# Side-chain requirements of a minibinder against FliS

The surface that the binder covers on FliS, a flagellar export chaperone from Bacillota, is built mostly from helices and mixes hydrophobic side chains with charged ones, many of them acidic. The binder is a 64-residue protein of three helices.

Target sequence: MALNPYQKYQQQSVMTMTPGEMLTRLFDELIKQLSAFKEYNSQKDYAQANDALQRAQRILRHLDATLDRQYEVSHGLSALYDYFIRRTVEANLRKDDAPIDEILPMVTELRDSFIQADRLARHGG

Starting binder sequence: MSEEEIEEIIEEVDEETAEMKEEAREEAGDDDDEVDEILAKKFYKYLMSSDDKPIAILLIFLII

Computed backbone of the complex, before any changes:
Amino acid sequence: MALNPYQKYQQQSVMTMTPGEMLTRLFDELIKQLSAFKEYNSQKDYAQANDALQRAQRILRHLDATLDRQYEVSHGLSALYDYFIRRTVEANLRKDDAPIDEILPMVTELRDSFIQADRLARHGG
Amino acid sequence: MSEEEIEEIIEEVDEETAEMKEEAREEAGDDDDEVDEILAKKFYKYLMSSDDKPIAILLIFLII
Repeated sequence: MALNPYQKYQQQSVMTMTPGEMLTRLFDELIKQLSAFKEYNSQKDYAQANDALQRAQRILRHLDATLDRQYEVSHGLSALYDYFIRRTVEANLRKDDAPIDEILPMVTELRDSFIQADRLARHGG
Repeated sequence: MSEEEIEEIIEEVDEETAEMKEEAREEAGDDDDEVDEILAKKFYKYLMSSDDKPIAILLIFLII
């Protein structure tokens, strides 16, 4: 019998980190890569700027791939991750920080919210 | 928070998401790309405006 999502979250079978810790690290790396783009772009190092956004896009695709599509909420989150990807594509094509400046606070707020959610899940029952 | 309370929140968030998908389709008309962008913005707003923000985020977190 399959575990519900809450039961799966509390099961830490094969991972060295909880799902919440792993997710937080992915968001930290995403923030790092988005910030790196702005630094490299300001230096006109477009090869490194492109590499940073490619890594950011891989993280976003990974987050999207892990979603359990049985739930409608996963479709909302998938649309949001896709929006982030599209903004990074635009930033790279135009060599423009503006799309990154838009999504960085959004990603940061999501990361902070996941930290709070992880804390609540650890206090369940 | 009990498992029953979490399941009820999951159902509520799913219902709200389905409603946002319908609203996005109505607003975008035949433009499929615009549907996705509208949904993303509505969904982000929903996540960040909830009085039970940590709980709503917990549901998203649990389905990963």

All structures and binding outcomes here are computed, and none has experimental support. Each variant makes one or more swaps in the incumbent, the best binder so far, and is judged against it.

## The second helix and its neighbours

The first variant carries Leu39→Tyr, at a position in the binder's second helix where leucine rests on target Ala79. The prediction flags a possible loss of affinity. Tyrosine adds contacts with target His75 and Gly76, including a hydrogen bond to the Gly76 backbone, but the binder shifts and its Lys21 loses a salt bridge to target Glu72. The ring may fit only at the expense of neighbouring interactions.

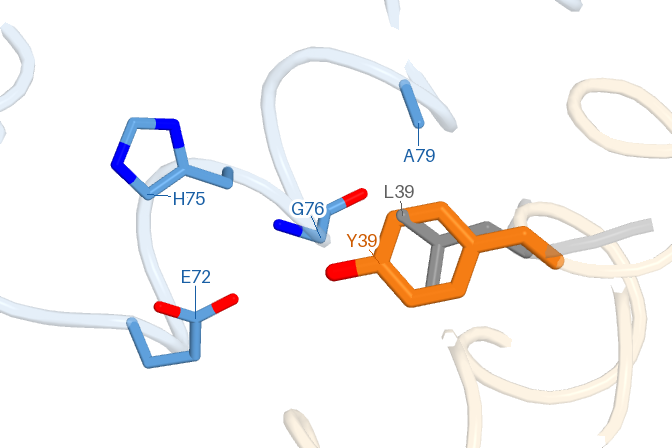
Leu39→Tyr beside target Glu72, His75, Gly76 and Ala79, with the old side chain in gray, the new one in orange and target residues in blue. Here and below, any dashes link polar atoms that lie close in one sampled model; the description keeps to bonds found in a majority of the models.

Leu39→Ile comes next, together with Lys53→Phe, Leu58→Arg and Leu62→Phe. Leu39 touches target Ala79 and Leu58 touches target Ala117, while the other two lack stable partners. In predicted binding, this variant is far inferior to the incumbent. Ile39 keeps its contact, Phe53 grazes target Ser113, Arg58 moves to target Leu120, and Phe62 remains unengaged. Binder Met48 also loses target Leu110. Disturbed hydrophobic packing is a plausible cause, though no single swap can be blamed.

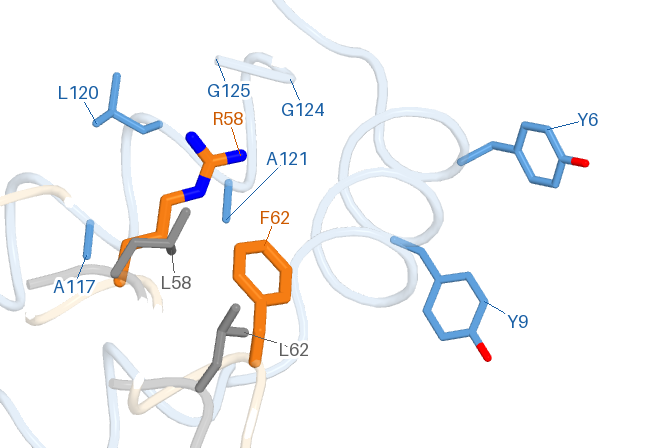
Leu58→Arg and Leu62→Phe, shown with target Tyr6, Tyr9, Ala117, Leu120 and Ala121.

Asp36→Arg changes a second-helix residue that lies close to target Asp82. Once this swap is made, the binder is expected to grip FliS more tightly. Arginine forms a salt bridge with Asp82, so the gain probably comes from turning repulsion into attraction. The variant becomes the incumbent, and Arg36 is carried forward.

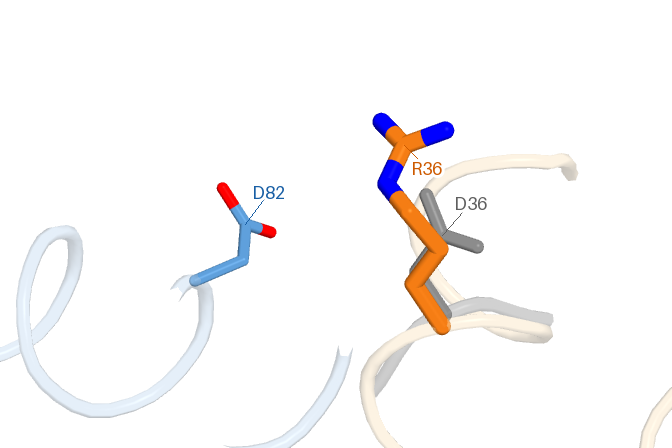
Asp36→Arg beside target Asp82.

## The target loop and the helix that follows it

The next variant combines Asp14→Lys, Glu37→Met, Phe43→Trp and Ile64→Gln. Asp14, in the first helix, lies against target Tyr71 and Glu72 and hydrogen-bonds to the backbone of Glu72 and Val73. Glu37 meets target Tyr83, Phe43 covers target Val73, Gly76 and Leu77, and the terminal Ile64 brushes target Thr66 and Leu67.

What these swaps do, in the model, is reduce binding. Lys14 loses the backbone hydrogen bonds, and binder Ile10 leaves target Tyr71. Trp43 trades target Val73 for Leu80, Met37 adds target Arg86, and Gln64 grazes target Pro19. A carboxylate suits the exposed amides at the start of a helix, so its removal may contribute.

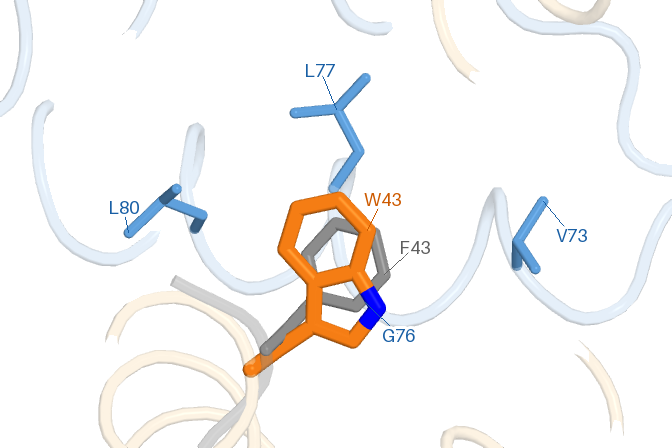
Phe43→Trp among target Val73, Gly76, Leu77 and Leu80.

Asp14→Glu and Glu37→Tyr revisit two of those sites, accompanied by Ala40→Arg and Met48→Leu. Ala40 sits against target Ala79, Leu80 and Tyr83, and Met48 against target Glu109 and Leu110. The combination is predicted to impair binding. Glu14, Tyr37 and Arg40 keep their predecessors' partners, but Leu48 loses target Leu110. Binder Ile10 and Lys41 part from target Tyr71 and Tyr83, although the binder's N-terminal end gains contact with target Tyr6 and Gln7. Crowding at position 40 or shorter reach at 48 could be responsible.

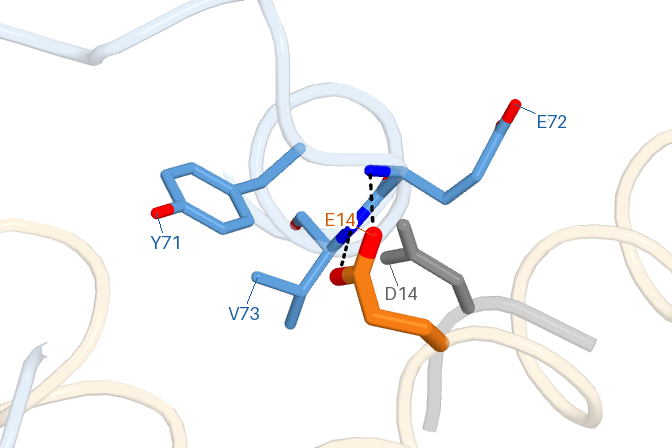
Asp14→Glu beside target Tyr71, Glu72 and Val73.

Ile10→Met alters a first-helix residue that leans on Tyr71 in the target loop. The calculation points to no appreciable change in affinity. Methionine meets the same ring, suggesting that either hydrophobic side chain serves, and the incumbent keeps Ile10.

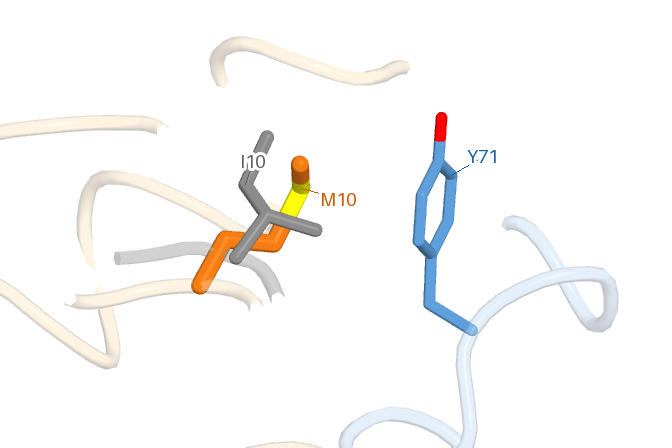
Ile10→Met beside target Tyr71.

Leu39→Tyr returns with Ala18→Arg, Leu58→Ser and Ile63→Leu. In the incumbent, Ala18 touches target Glu72, Leu39 target Gly76 and Ala79, Leu58 target Ala117 and Ala121, and Ile63 target Tyr71. As a binder of FliS, the variant is computed to be inferior. Tyr39 again bonds to the target Gly76 backbone, and the pose again shifts. Arg18 stays on target Glu72, but Ser58 moves to target Ser113 and Phe114, and Leu63 to target Pro5, Tyr6 and Tyr9. Binder Ala40 loses target Leu80. The recurring shift casts suspicion on the tyrosine without clearing the other swaps.

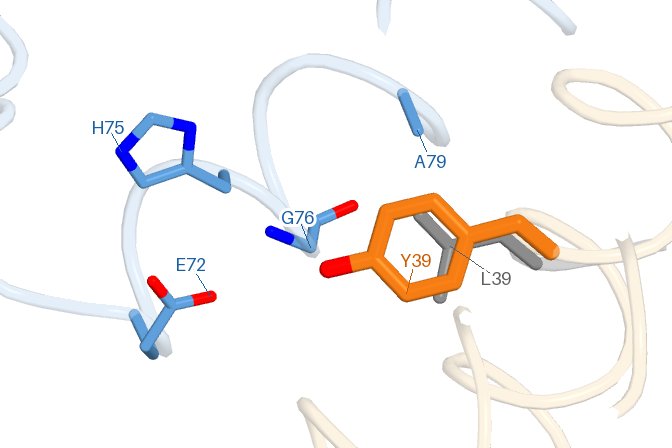
Leu39→Tyr with target Glu72, His75, Gly76 and Ala79.

Phe43→Asp replaces the second-helix ring that lies across target Val73, Gly76 and Leu77. With this swap, the modelled grip is far looser than the incumbent's. Aspartate reaches only Gly76, and binder Ala18 loses target Glu72. The likely cost is twofold, since hydrophobic packing disappears and a charge is left facing a nonpolar surface.

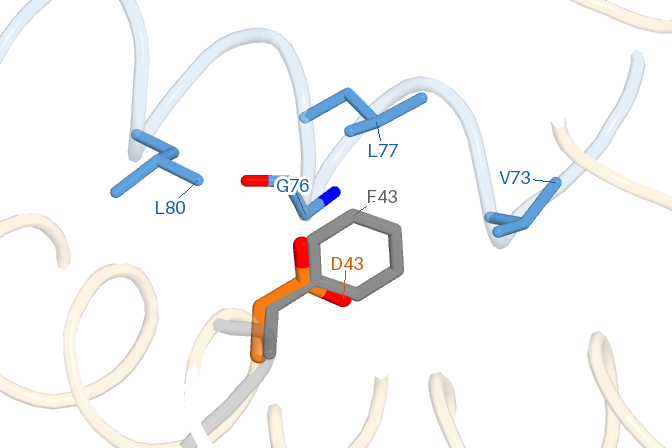
Phe43→Asp among target Val73, Gly76, Leu77 and Leu80.

## Across the middle of the interface

Tyr44→Leu changes the adjacent residue, which contacts target Leu80 and Met106 and hydrogen-bonds to target Glu109. Its predicted effect is to reduce binding. Leucine keeps both hydrophobic partners but no longer reaches Glu109, and it may fill this space less completely than an aromatic ring does.

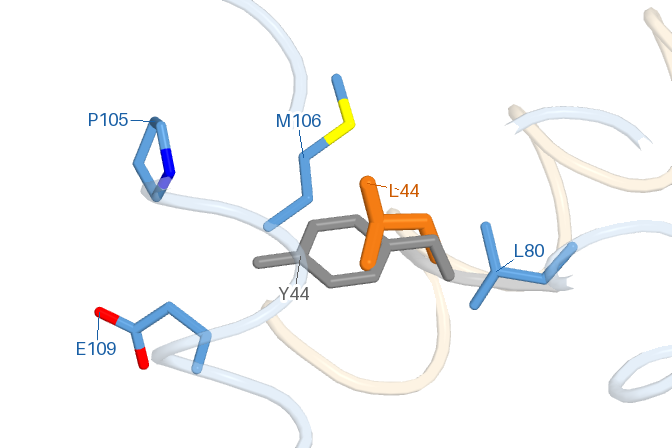
Tyr44→Leu with target Leu80, Pro105, Met106 and Glu109.

Ile60→Leu concerns a third-helix residue that touches target Leu77. By the prediction, it probably makes no difference to binding. Leucine lies against target Asp118 instead, apparently an even exchange, and the swap is not retained.

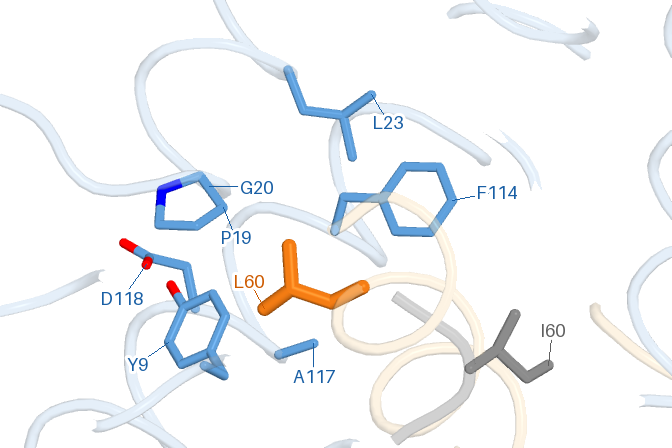
Ile60→Leu, with the old binder laid onto the new pose, near target Leu23, Phe114, Ala117 and Asp118.

Another variant joins Ala18→Arg, Tyr44→Phe, Leu59→Val and Phe61→Leu. Ala18 contacts target Glu72, and Tyr44 engages target Leu80, Met106 and Glu109. Leu59 has no consistent partner, while Phe61 only skims target Pro19. The prediction flags a possible gain in affinity, and all four swaps enter the incumbent.

Leu61 now settles against target Phe114, Ala117 and Asp118. Phe44 keeps the tyrosine's neighbours without its hydrogen bond, Arg18 makes only glancing contact with target Glu72, and Val59 stays unengaged. Better seating at position 61 is a plausible explanation, although it is not tested alone. At position 44, the ring appears to matter more than the hydroxyl.

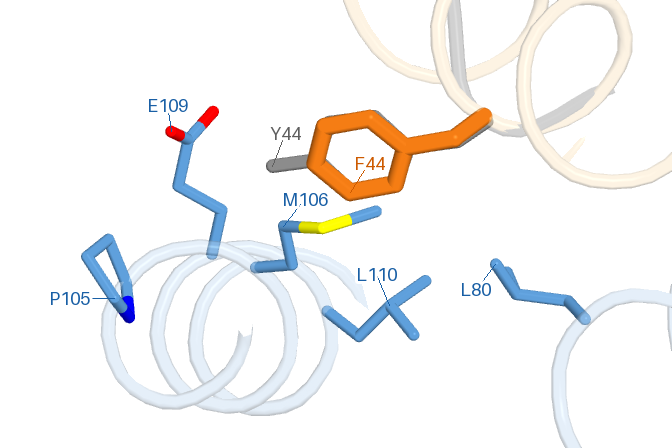
Tyr44→Phe with target Leu80, Met106, Glu109 and Leu110.

Val13→Leu, Asp14→Arg, Glu37→Leu and Lys53→Arg are then made together. Val13 rests on target Val73, Asp14 holds the target backbone at Glu72 and Val73, Glu37 touches target Tyr83, and Lys53 hydrogen-bonds to target Ser113. In expected binding, the variant is on par with the incumbent, which stays.

Both leucines preserve the existing contacts, whereas both arginines give up hydrogen bonds. New contacts elsewhere, including binder Pro54 with target Gln116 and binder Leu61 with target Gly20, may compensate. The backbone bonds of Asp14 thus seem dispensable in at least this setting.

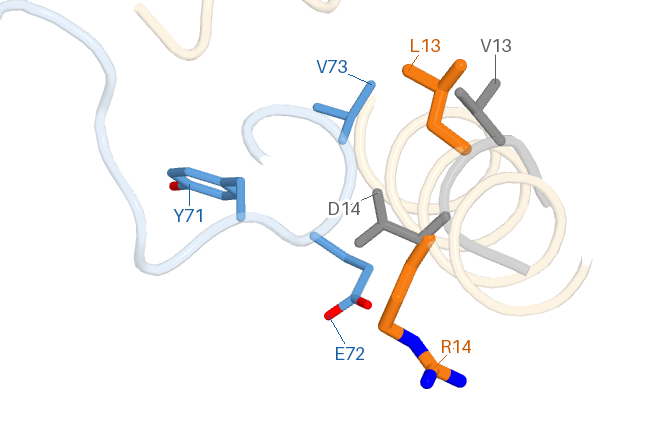
Asp14→Arg and Val13→Leu beside target Tyr71, Glu72 and Val73.

Phe43→Tyr adds a hydroxyl to the ring covering target Val73, Gly76 and Leu77. Once it is added, the binder is predicted to hold FliS more loosely. Tyrosine keeps those contacts and even hydrogen-bonds to the Val73 backbone, so the contacts alone do not explain the loss. Removing the hydroxyl from water may cost more than the new bond returns.

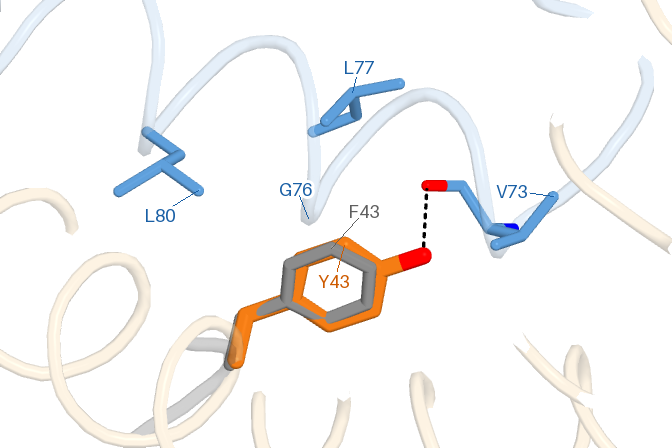
Phe43→Tyr among target Val73, Gly76, Leu77 and Leu80.

## The third helix and the target's C-terminal helix

Ile57→Leu reshapes a side chain lying on target Ser113, Phe114 and Ala117. What the swap does, computationally, is leave binding as it was. Leucine loses Ala117, while binder Ile60 gains target Phe114 and binder Leu61 gains target Gly20. These changes presumably balance, and the incumbent stands.

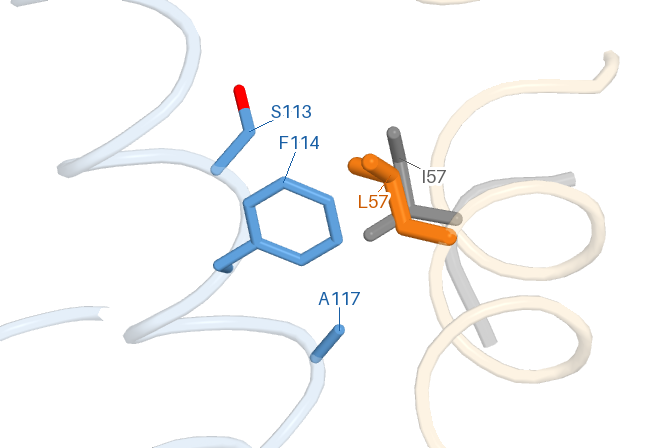
Ile57→Leu beside target Ser113, Phe114 and Ala117.

Leu58→Gln puts a polar side chain where leucine touches target Ala121. It probably has no effect on modelled binding. Glutamine hydrogen-bonds to target Tyr6 and lies along target Ala117 and Leu120. The site seems to accept a neutral amide without benefiting from it, so Leu58 remains.

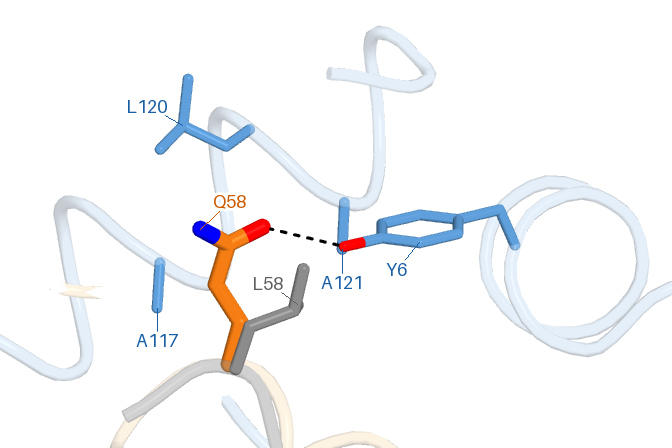
Leu58→Gln with target Tyr6, Ala117, Leu120 and Ala121.

Ile60→Tyr enlarges a residue that now contacts target Val73 and Leu77. The calculation suggests essentially unchanged affinity, and the swap is set aside. Tyrosine reaches target Gly20, Leu23, Phe114, Ala117 and Asp118, hydrogen-bonding to the last. It also abandons the isoleucine's partners, which may offset these gains.

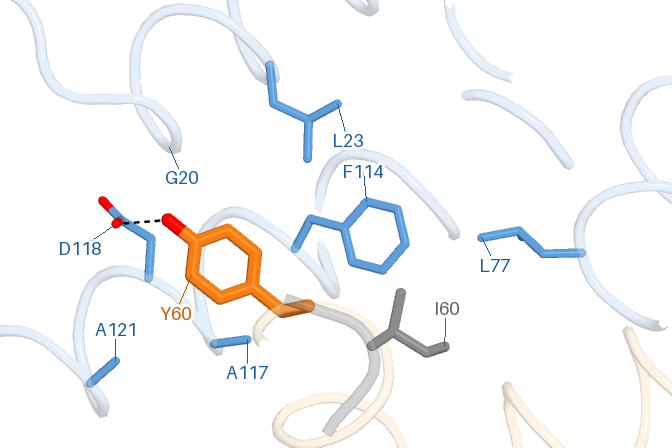
Ile60→Tyr with target Gly20, Leu23, Leu77, Phe114, Ala117 and Asp118.

Ile57→Phe introduces a ring where isoleucine meets target Ser113, Phe114 and Ala117. In predicted binding, this variant is superior to the incumbent and replaces it. Phenylalanine keeps Ser113 and Phe114 and exchanges Ala117 for target Leu110. Binder Ile60 and Leu61 gain target Phe114 and Gly20, while binder Phe44 loses target Glu109. Because those same gains accompany the neutral Ile57→Leu, the ring's reach toward Leu110 is the likelier source of the benefit.

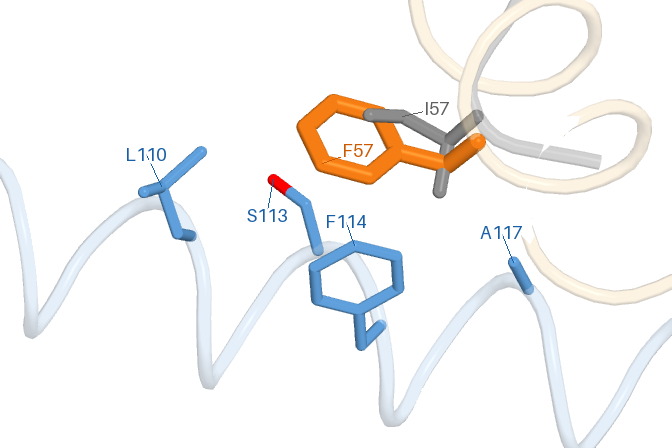
Ile57→Phe beside target Leu110, Ser113, Phe114 and Ala117.

## The interface as a whole

The best design carries Ala18→Arg, Asp36→Arg, Tyr44→Phe, Ile57→Phe, Leu59→Val and Phe61→Leu. Its predicted binding is far better than that of the starting design, and its interface is modelled with confidence.

Final binder sequence: MSEEEIEEIIEEVDEETREMKEEAREEAGDDDDEVREILAKKFFKYLMSSDDKPIAFLVILLII

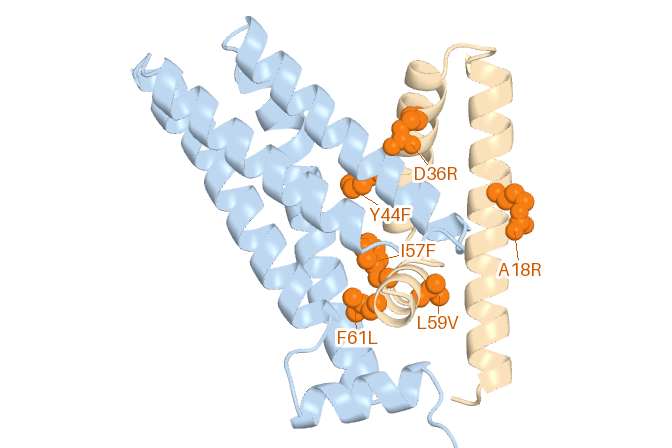
The final complex, with the target in pale blue, the binder in pale orange and side chains that differ from the start as orange spheres.

The predictions favor a hydrophobic centre built on aromatic rings at binder positions 43, 44 and 57. Position 43, over target Val73, Gly76 and Leu77, does best with plain phenylalanine. Position 44 prefers a ring to leucine against target Leu80 and Met106, and phenylalanine at 57 spans target Leu110 and Phe114. Leucine at 61 extends this surface, although its support comes only from a combined variant.

Around that centre, the predictions favor positive charge opposite the target's acidic residues. The clearest case is binder Arg36 against target Asp82, and in the final model binder Arg18 and Lys21 also pair with target Glu72. Binder positions 10, 58 and 60 tolerate the single swaps tried there.

The changes to avoid are a charge or hydroxyl at binder position 43, an acid at 36, leucine at 44 and tyrosine at 39, where leucine appears to fit better. An added hydrogen bond is no assurance of improvement, since the single swaps that create one at positions 39, 43, 58 and 60 all leave predicted binding unchanged or weaker.